Mutations of a 65-residue minibinder against a thiol-disulfide oxidoreductase

The target was a thiol-disulfide oxidoreductase from Planctomycetaceae.

Target sequence: MGKFLHTSMVLTASFAWVGIAGCSNETAESTTPASEVAADSNLEKPQATEPAATEPAADQPSSTIELTEGEWSDVEEYVAAQKGKVVVVDLWSTSCLPCMTEFPHLVELHEKYGDDIVCMSFNLDYAGIKSKPPSYYRPRVEEFLQSRKAEFRNIMSTVDAIEVFDQLKMNSIPAVLVYGKDGKLAKRFDDTLLQDGEEEAFTYKDDINPFVQSLME

Starting binder sequence: NEEAYARLLEEIEQMDLSELDEEELWEIFQLLPGEGYRLKDREIRERHREIIDEIQAVKRERRAQ

Computed backbone of the complex, before any changes:
């Protein structure tokens, strides 16, 4: 079956190049200002103006939310360091509406069990497009995590999402991996759990939460 | 609306994915993963997975050069 369909053109309207219209910069090319302008790159780090009585999330990028960049192997290392506790790893992206809808339930689990379990997330926004590196996505990922108070470990993938799917043999997100106290993967919740006639493959309420509780005994 | 999704899958099945550049491939990929979570029809789910596997194979080939 897996016959490739042919080389016909890939043409859908949505893929047409973007008519360049233009940018006709009349280029007054301005190579003029060179190093003299860079004089302030070391502006007295004045830093942030001191005060700071309160820090809006926008100006203080990581006041209460931890978001680091990494690969799946960093998730595996973190999980291994949590032996003795159940670990719940949520794989998500800001382009995945069901992921974002279910994400608050991970936060609820974290709040309910505190230090008795470990929750974390692995974000898959990075698409492997050279002009849009992981840092391009970081602000909106941080904004979501802050709005949901995801005060646990969050790692944004530096490997593009398609490669992560291939590495993990995944075909969809949301996906949630639950590791037992022995540090081994106990169950993976993904689309392979969907039964004919059901609305969804799993939810936190009906599937993940009871499973986590069963492992904490 | 799984019938509309099946039509999307059929359009993708007519493409030569190896001819797409990285942005085009990403645009197709991002339409798919969240849909597998709630596709009730088993045949449509299998086609969805096959397309994801093909996209992944294209990426592997490009990495191997």
């Amino acid at each position: 079956m897996g016959k490739f369909l042919h080389t016909s053109m890939v043409l859908t309207a949505s893929f047409a190049w973007v008519g360049i219209a233009g940018c006709s910069n009349e280029t007054a090319e301005s190579t003029t200002p060179a190093s003299e302008v860079a004089a302030d790159s070391n502006l007295e780090k004045p830093q942030a103006t001191e005060p700071a009585a309160t820090e809006p999330a926008a100006d203080q990028p990581s006041s209460t939310i931890e978001l680091t960049e990494g690969e799946w192997s960093d998730v595996e290392e973190y999980v291994a360091a949590q032996k003795g506790k159940v670990v719940v790893v949520d794989l998500w992206s800001t382009s995945c509406l069901p992921c974002m809808t279910e994400f608050p339930h991970l936060v609820e689990l974290h709040e309910k069990y505190g230090d008795d379990i470990v929750c974390m997330s692995f974000n898959l926004d990075y698409a492997g497009i050279k002009s849009k590196p992981p840092s391009y996505y970081r602000p909106r990922v941080e904004e979501f995590l802050q709005s949901r108070k995801a005060e646990f470990r969050n790692i944004m993938s530096t490997v593009d999402a398609i490669e992560v799917f291939d590495q993990l043999k995944m075909n969809s997100i949301p996906a949630v991996l639950v590791y037992g106290k022995d540090g081994k993967l106990a169950k993976r919740f993904d689309d392979t759990l969907l039964q004919d006639g059901e609305e969804e493959a799993f939810t936190y309420k009906d599937d993940i939460n009871p499973f986590v509780q069963s492992l904490m005994e | 609306n799984e019938e509309a999704y099946a039509r999307l899958l059929e359009e993708i099945e007519q493409m030569d994915l190896s001819e797409l550049d990285e942005e085009e491939l990403w645009e197709i990929f991002q339409l798919l993963p969240g849909e597998g979570y709630r596709l009730k029809d088993r045949e449509i789910r299998e086609r969805h997975r096959e397309i994801i596997d093909e996209i992944q194979a294209v990426k592997r080939e490009r990495r191997a050069q």

All structures and binding effects described here were computed, and none was measured.

Relative to the starting sequence, which served as the first working design, Glu23 to Val, Glu54 to Asp and Arg63 to His together gave a poorer predicted binder. Binder Glu23, in helix 2, had rested against target Ile129. In helix 3, Arg63 had formed salt bridges with target Glu163 and Asp166, while Glu54 had no steady partner. The candidate could not be placed reliably. A shorter, mostly neutral histidine may suit that acidic patch less well, but the mutations were not separated.

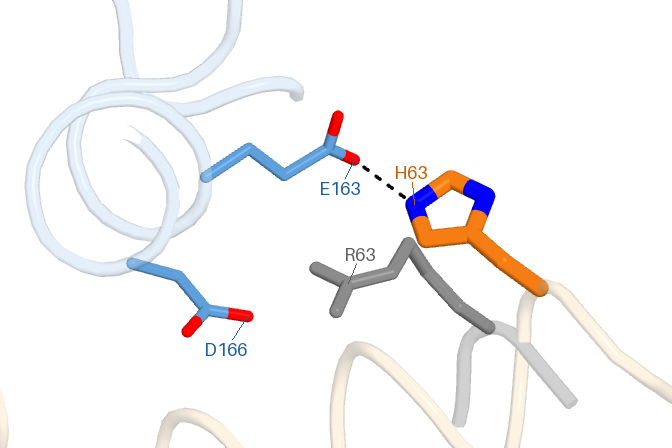
Binder Arg63 to His, with the old side chain in gray, the new one in orange and target Glu163 and Asp166 in blue. In every panel, a dashed line is a polar contact in that particular model; only those that persist from model to model count as bonds in the text.

In the Glu24 to Lys candidate, the predicted interaction was weakened. Binder Glu24, in helix 2, had made no lasting target contact, and the charge reversal left the binding mode uncertain, so the contacts did not explain the result.

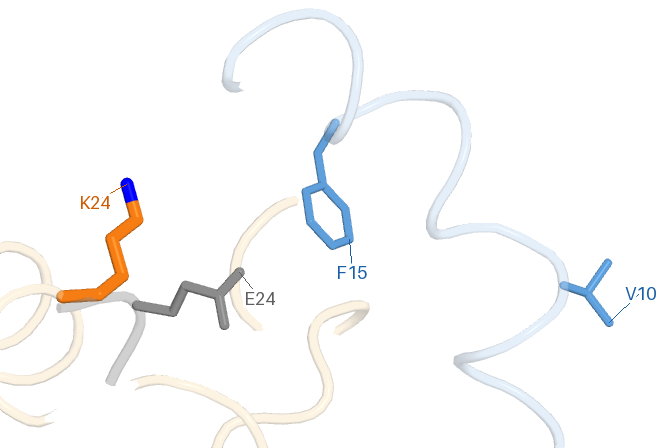
Binder Glu24 to Lys, with target Val10 and Phe15.

Taken on its own, Ile55 to Phe was predicted to disfavor binding. Binder Ile55, in helix 3, had packed against target Ile162, and no dependable complex emerged with phenylalanine. Both side chains are hydrophobic, so the size or shape of the ring may have been at fault.

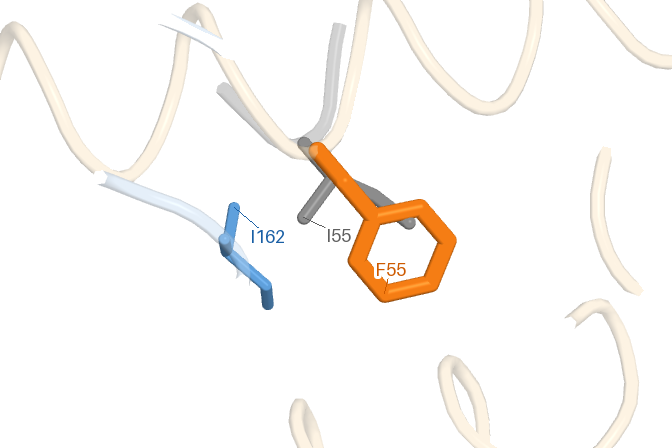
Binder Ile55 to Phe, with target Ile162.

In terms of predicted binding, Asp16 to His was roughly on par with the working design. Neither residue engaged the target steadily from this loop position. Binder Trp26 gained packing against target Ile162, but the mutation was not kept.

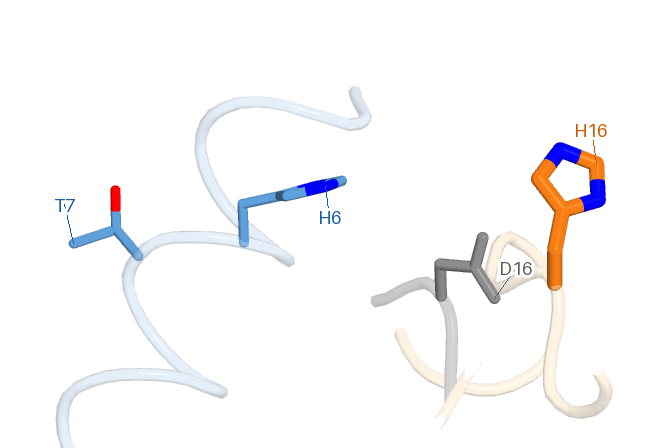
Binder Asp16 to His, with target His6 and Thr7.

Carrying Arg49 to Trp, the binder formed a weaker modelled interaction than the working design. Binder Arg49, in helix 3, had lain against target Asn171 and held target Asp191 through a salt bridge and a hydrogen bond to its backbone. The candidate's placement was uncertain, and the bulky indole may have fitted this polar site poorly.

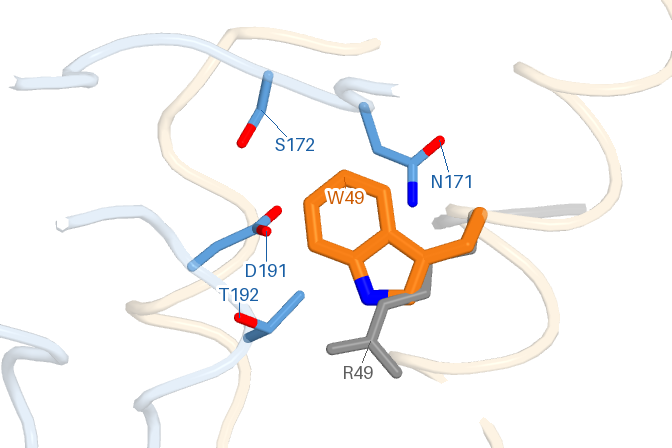
Binder Arg49 to Trp, with target Asn171, Ser172, Asp191 and Thr192.

Met15 to Trp, Gly36 to Gln and Gln56 to Met together made a poorer predicted binder than the working design. Of the binder's loop residues, Met15 had no steady contact and Gly36 only grazed target Ser172, Asp191 and Leu194. Binder Gln56, in helix 3, had packed against target Phe165 and Asp166 and hydrogen-bonded to the backbone of target Met170. With no trustworthy model of the new complex, the decline could not be assigned to any one mutation.

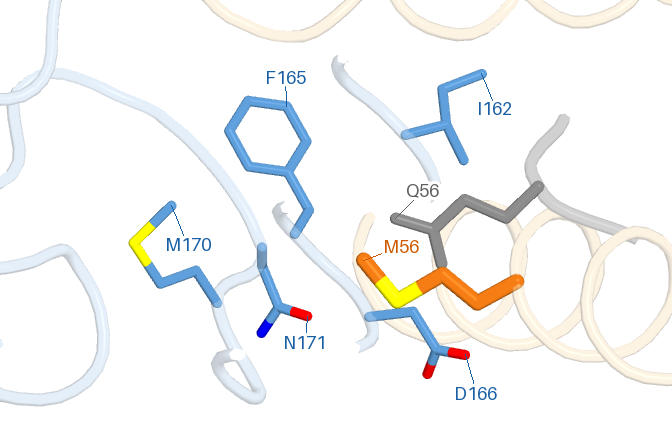
Binder Gln56 to Met, with target Phe165, Asp166 and Met170.

With Glu19 to Asp, Glu23 to Asp and Phe29 to Tyr, the computed interaction was weakened. Binder Glu19, in a loop, had no regular partner, Glu23 had touched target Ile129, and Phe29, in helix 2, had sat against target Ile162 and Phe165. Burying a hydroxyl on that hydrophobic patch could be costly, although this mutation was not isolated and no clear binding mode was found.

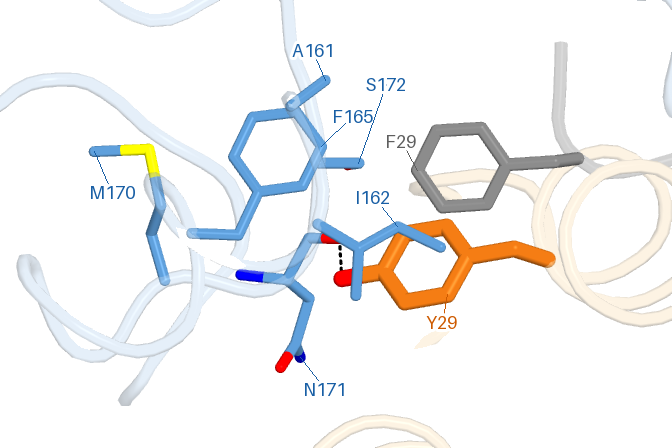
Binder Phe29 to Tyr, with target Ala161, Ile162 and Phe165.

Taken together, Leu20 to Phe, Ile28 to Thr and Arg60 to Phe were predicted to disfavor binding. Binder Leu20, in a loop, and Ile28, in helix 2, had lacked steady contacts, whereas Arg60, in helix 3, had formed a salt bridge with target Asp166. Phenylalanine cannot supply that charge, which may have contributed, but the candidate's position on the target was unresolved.

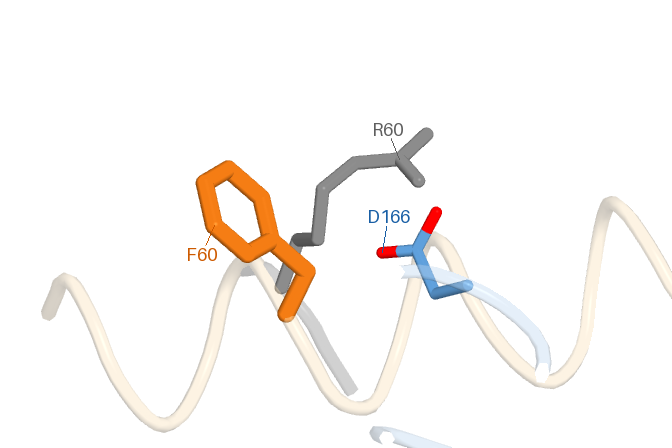
Binder Arg60 to Phe, laid onto the earlier design's pose, with target Asp166.

For predicted binding, Arg49 to Leu was inferior to the working design. Like tryptophan, leucine could not pair with target Asp191 and gave no reliable complex. A sizeable nonpolar group near target Asn171 may have been unfavorable, at least without other changes.

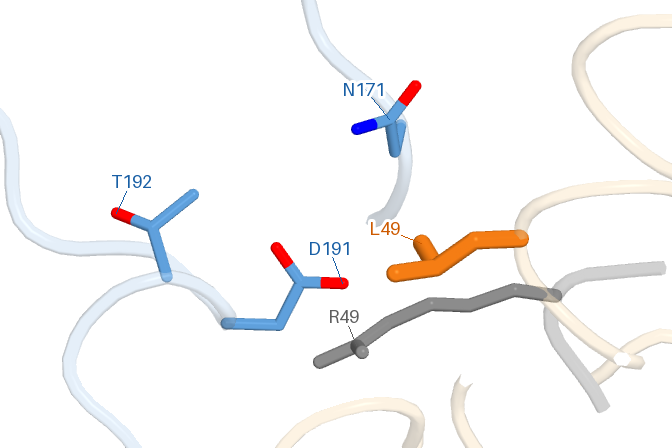
Binder Arg49 to Leu, with target Asn171, Asp191 and Thr192.

Carrying Ser18 to Ala, the binder formed a stronger predicted interaction and became the working design. This loop position had no steady target contact before or after. Elsewhere, binder Glu23 gained a salt bridge with target Lys132, and binder Pro33 gained packing against target Ile173, suggesting an indirect effect.

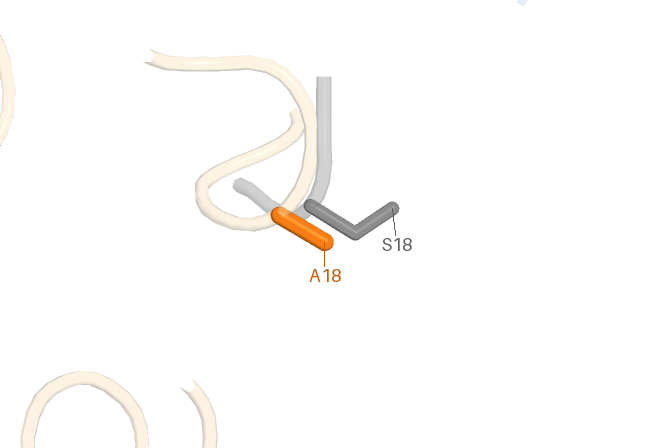
Binder Ser18 to Ala, with no target residue close enough to be drawn.

Relative to the working design, Pro33 to Leu, Arg49 to Ala and Asp53 to Gln gave a far better predicted binder, and all were carried forward. The binder shifted on the target. In helix 2, Pro33 had packed against target Phe165, Ser172 and Ile173. Leu33 packed against target Cys96 and Ile173, kept the backbone pairing with Ile173 and hydrogen-bonded through its backbone to target Ser172. Binder Ala49 still touched target Asn171 but gave up the bonds to Asp191, while Gln53, in helix 3, preserved a hydrogen bond to Asn171.

Binder Phe29 and Gln30 also gained contacts with target Ala161 and Ser95, respectively. Binder Tyr37 and Arg38 lost packing against target Glu200, and Tyr37 lost its backbone pairing with target Ala201. Leucine's longer reach and freer backbone, along with alanine's small size, may have allowed a better fit, but no mutation could be credited alone.

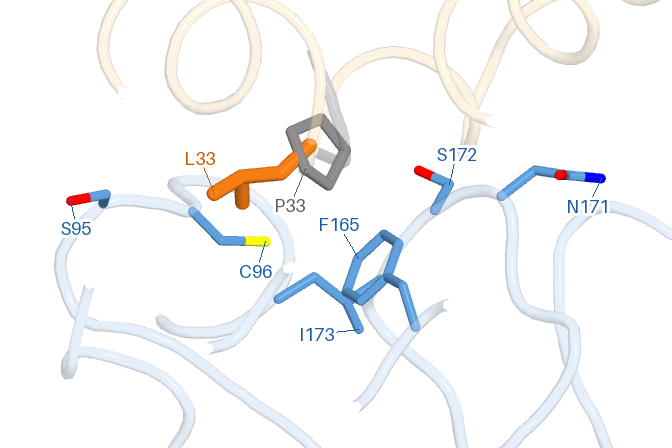
Binder Pro33 to Leu, with target Cys96, Phe165, Ser172 and Ile173.

In the Gln56 to Thr candidate, the predicted interaction was strengthened, and the mutation joined the working design. Threonine lost the hydrogen bond to target Met170 but kept packing against Phe165 and Asp166 and added Ile162. Its compact, branched side chain probably suited this largely hydrophobic patch. Binder Leu25 also reached target Ile162, and binder Tyr37 recovered its packing on target Glu200 while trading packing against target Ala201 for backbone pairing.

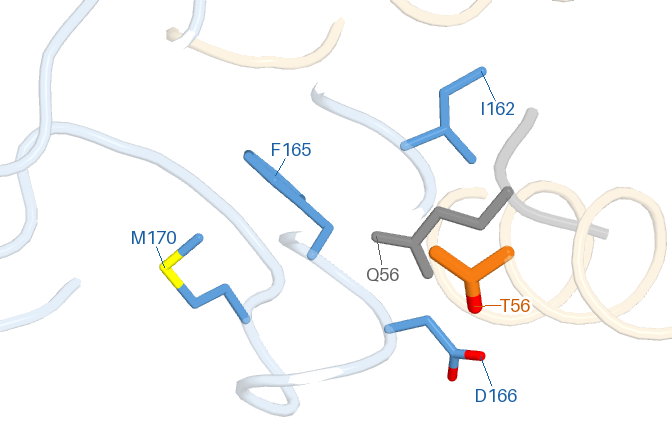
Binder Gln56 to Thr, with target Ile162, Phe165, Asp166 and Met170.

By itself, Glu35 to Tyr was predicted to disfavor binding. Binder Glu35, in a loop, had only brushed target Ser172, and tyrosine found no steady partner. Binder Leu33 lost contact with target Cys96, and both Leu33 and Gly36 lost their backbone hydrogen bonds to target Ser172, suggesting that the ring disturbed the neighboring backbone.

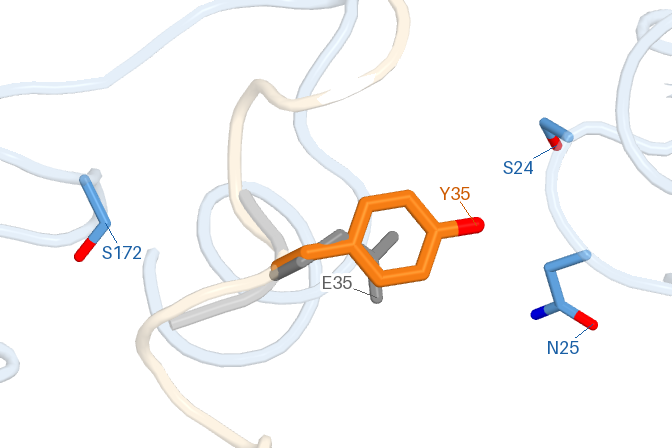
Binder Glu35 to Tyr, with target Ser24, Asn25 and Ser172.

In expected binding, Gln30 to Arg, Leu31 to Pro and Thr56 to Ala left the binder about level with the working design and were not adopted. In helix 2, binder Arg30 lost glutamine's hydrogen bond to target Ser95 and only skimmed that residue and target Val18. Pro31 grazed target Trp17, where leucine had made no steady contact. Binder Ala56 retained target Asp166 but not Ile162 or Phe165, and binder Arg38 lost a salt bridge with target Glu200. A new hydrogen bond from the binder's Tyr37 backbone to target Ser172 may have partly compensated.

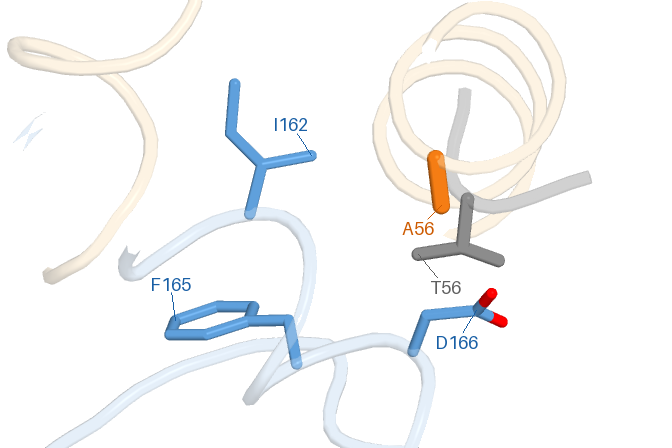
Binder Thr56 to Ala, with target Ile162, Phe165 and Asp166.

Compared with the working design, Leu25 to Gln made a poorer predicted binder. Binder Leu25, in helix 2, had packed against target Ile162, which glutamine hardly reached. A polar amide was presumably a worse partner for that aliphatic side chain.

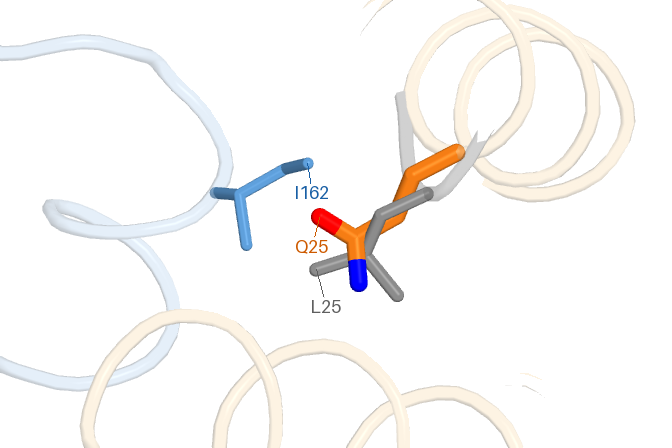
Binder Leu25 to Gln, with target Ile162.

In the Arg42 to Gln candidate, the computed interaction was essentially preserved, and the working design stayed unchanged. This helix 3 residue exchanged its salt bridge with target Asp196 for a hydrogen bond from its own backbone, and binder Met15 gained contact with target Met9. The charge therefore seemed dispensable.

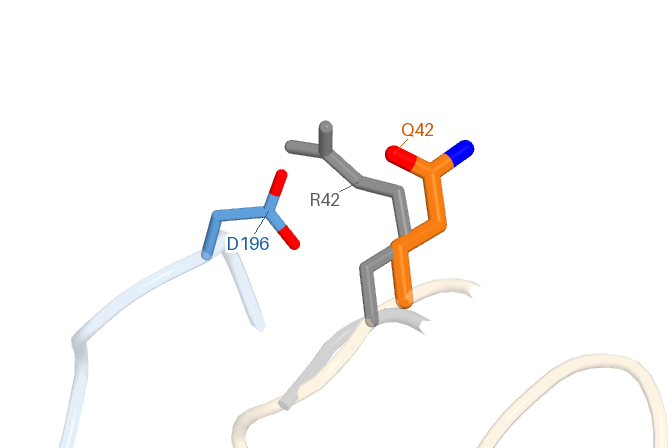
Binder Arg42 to Gln, with target Asp196.

Taken alone, Tyr37 to Phe appeared neutral for predicted binding and was not retained. This loop residue lost packing against target Pro98 and the hydrogen bond to the backbone of target Phe202. It still lay against target Pro174, Glu200 and Phe202, and kept its backbone pairing with target Ala201 while gaining packing there. The ring and backbone probably mattered more than the hydroxyl.

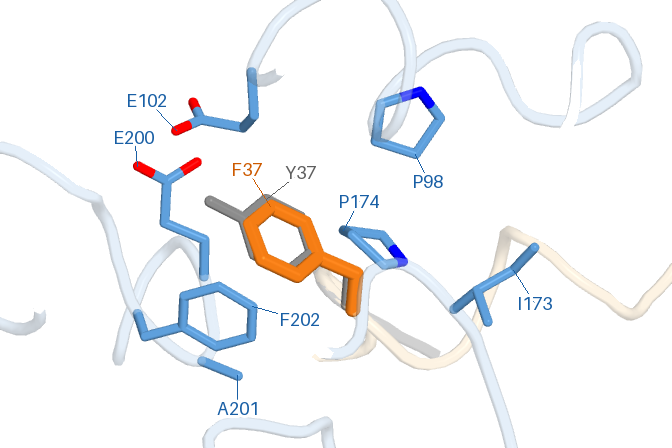
Binder Tyr37 to Phe, with target Pro98, Pro174, Glu200, Ala201 and Phe202.

In terms of modelled binding, Gln30 to Met, Leu33 to Ile and Arg38 to Gly made the binder inferior to the working design. Binder Met30 touched target Ser95 without hydrogen bonding. Ile33 packed against target Phe165 and Ile173 but lost Ser95, Cys96 and the hydrogen bonds to Ser172 and Ile173. In the binder's loop, Gly38 gave up the salt bridge with target Glu200 and merely brushed target Asp191. The binder shifted, bringing its Lys40 against target Leu194 at the cost of contacts from its Leu25, Gly36 and Tyr37. The lost polar bonds plausibly contributed, though the mutations were not tested separately.

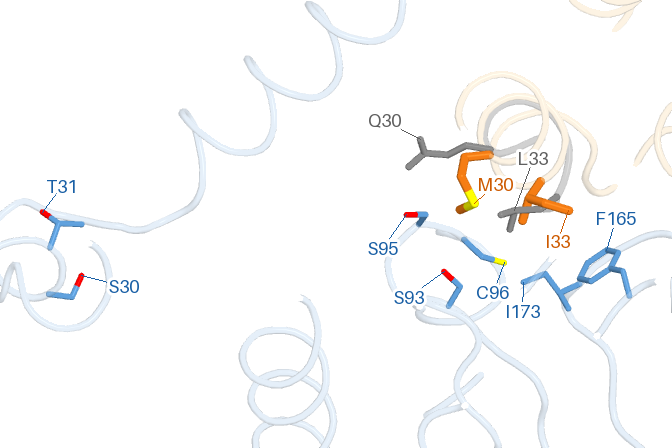
Binder Leu33 to Ile and Gln30 to Met, with target Ser95, Cys96, Phe165 and Ile173.

The best design overall carried Ser18 to Ala, Pro33 to Leu, Arg49 to Ala, Asp53 to Gln and Gln56 to Thr. It was predicted to bind far better than the starting design, and its interface was modelled with confidence.

Final binder sequence: NEEAYARLLEEIEQMDLAELDEEELWEIFQLLLGEGYRLKDREIRERHAEIIQEITAVKRERRAQ

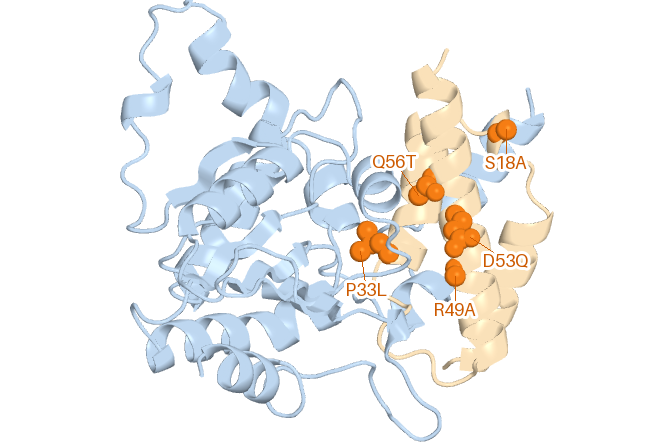
The whole final complex, with the target in pale blue, the binder in pale orange and side chains that differ from the start as orange spheres.

The predictions favored a binder that covered target Ile162 and Phe165 with hydrophobic Leu25, Phe29 and Ile55 and a compact Thr56, with Trp26 extending onto target Ala127 and Ile129. They also favored leucine at binder position 33, introduced together with a small Ala49 and a polar Gln53, and a backbone able to bond with target Ser172 and Ile173. Either tyrosine or phenylalanine served at binder position 37, against target Pro174 and Phe202, and alanine helped at position 18 without steady contact. Binder Arg38, Lys40, Lys59, Arg60 and Arg63 complemented target Glu200, Glu199, Asp160, Asp166 and Glu163, respectively, although none was tested alone. On the binder, the predictions argued against a polar amide at 25, a bulky ring at 35 or 55, lysine at 24, and leucine or tryptophan alone at 49.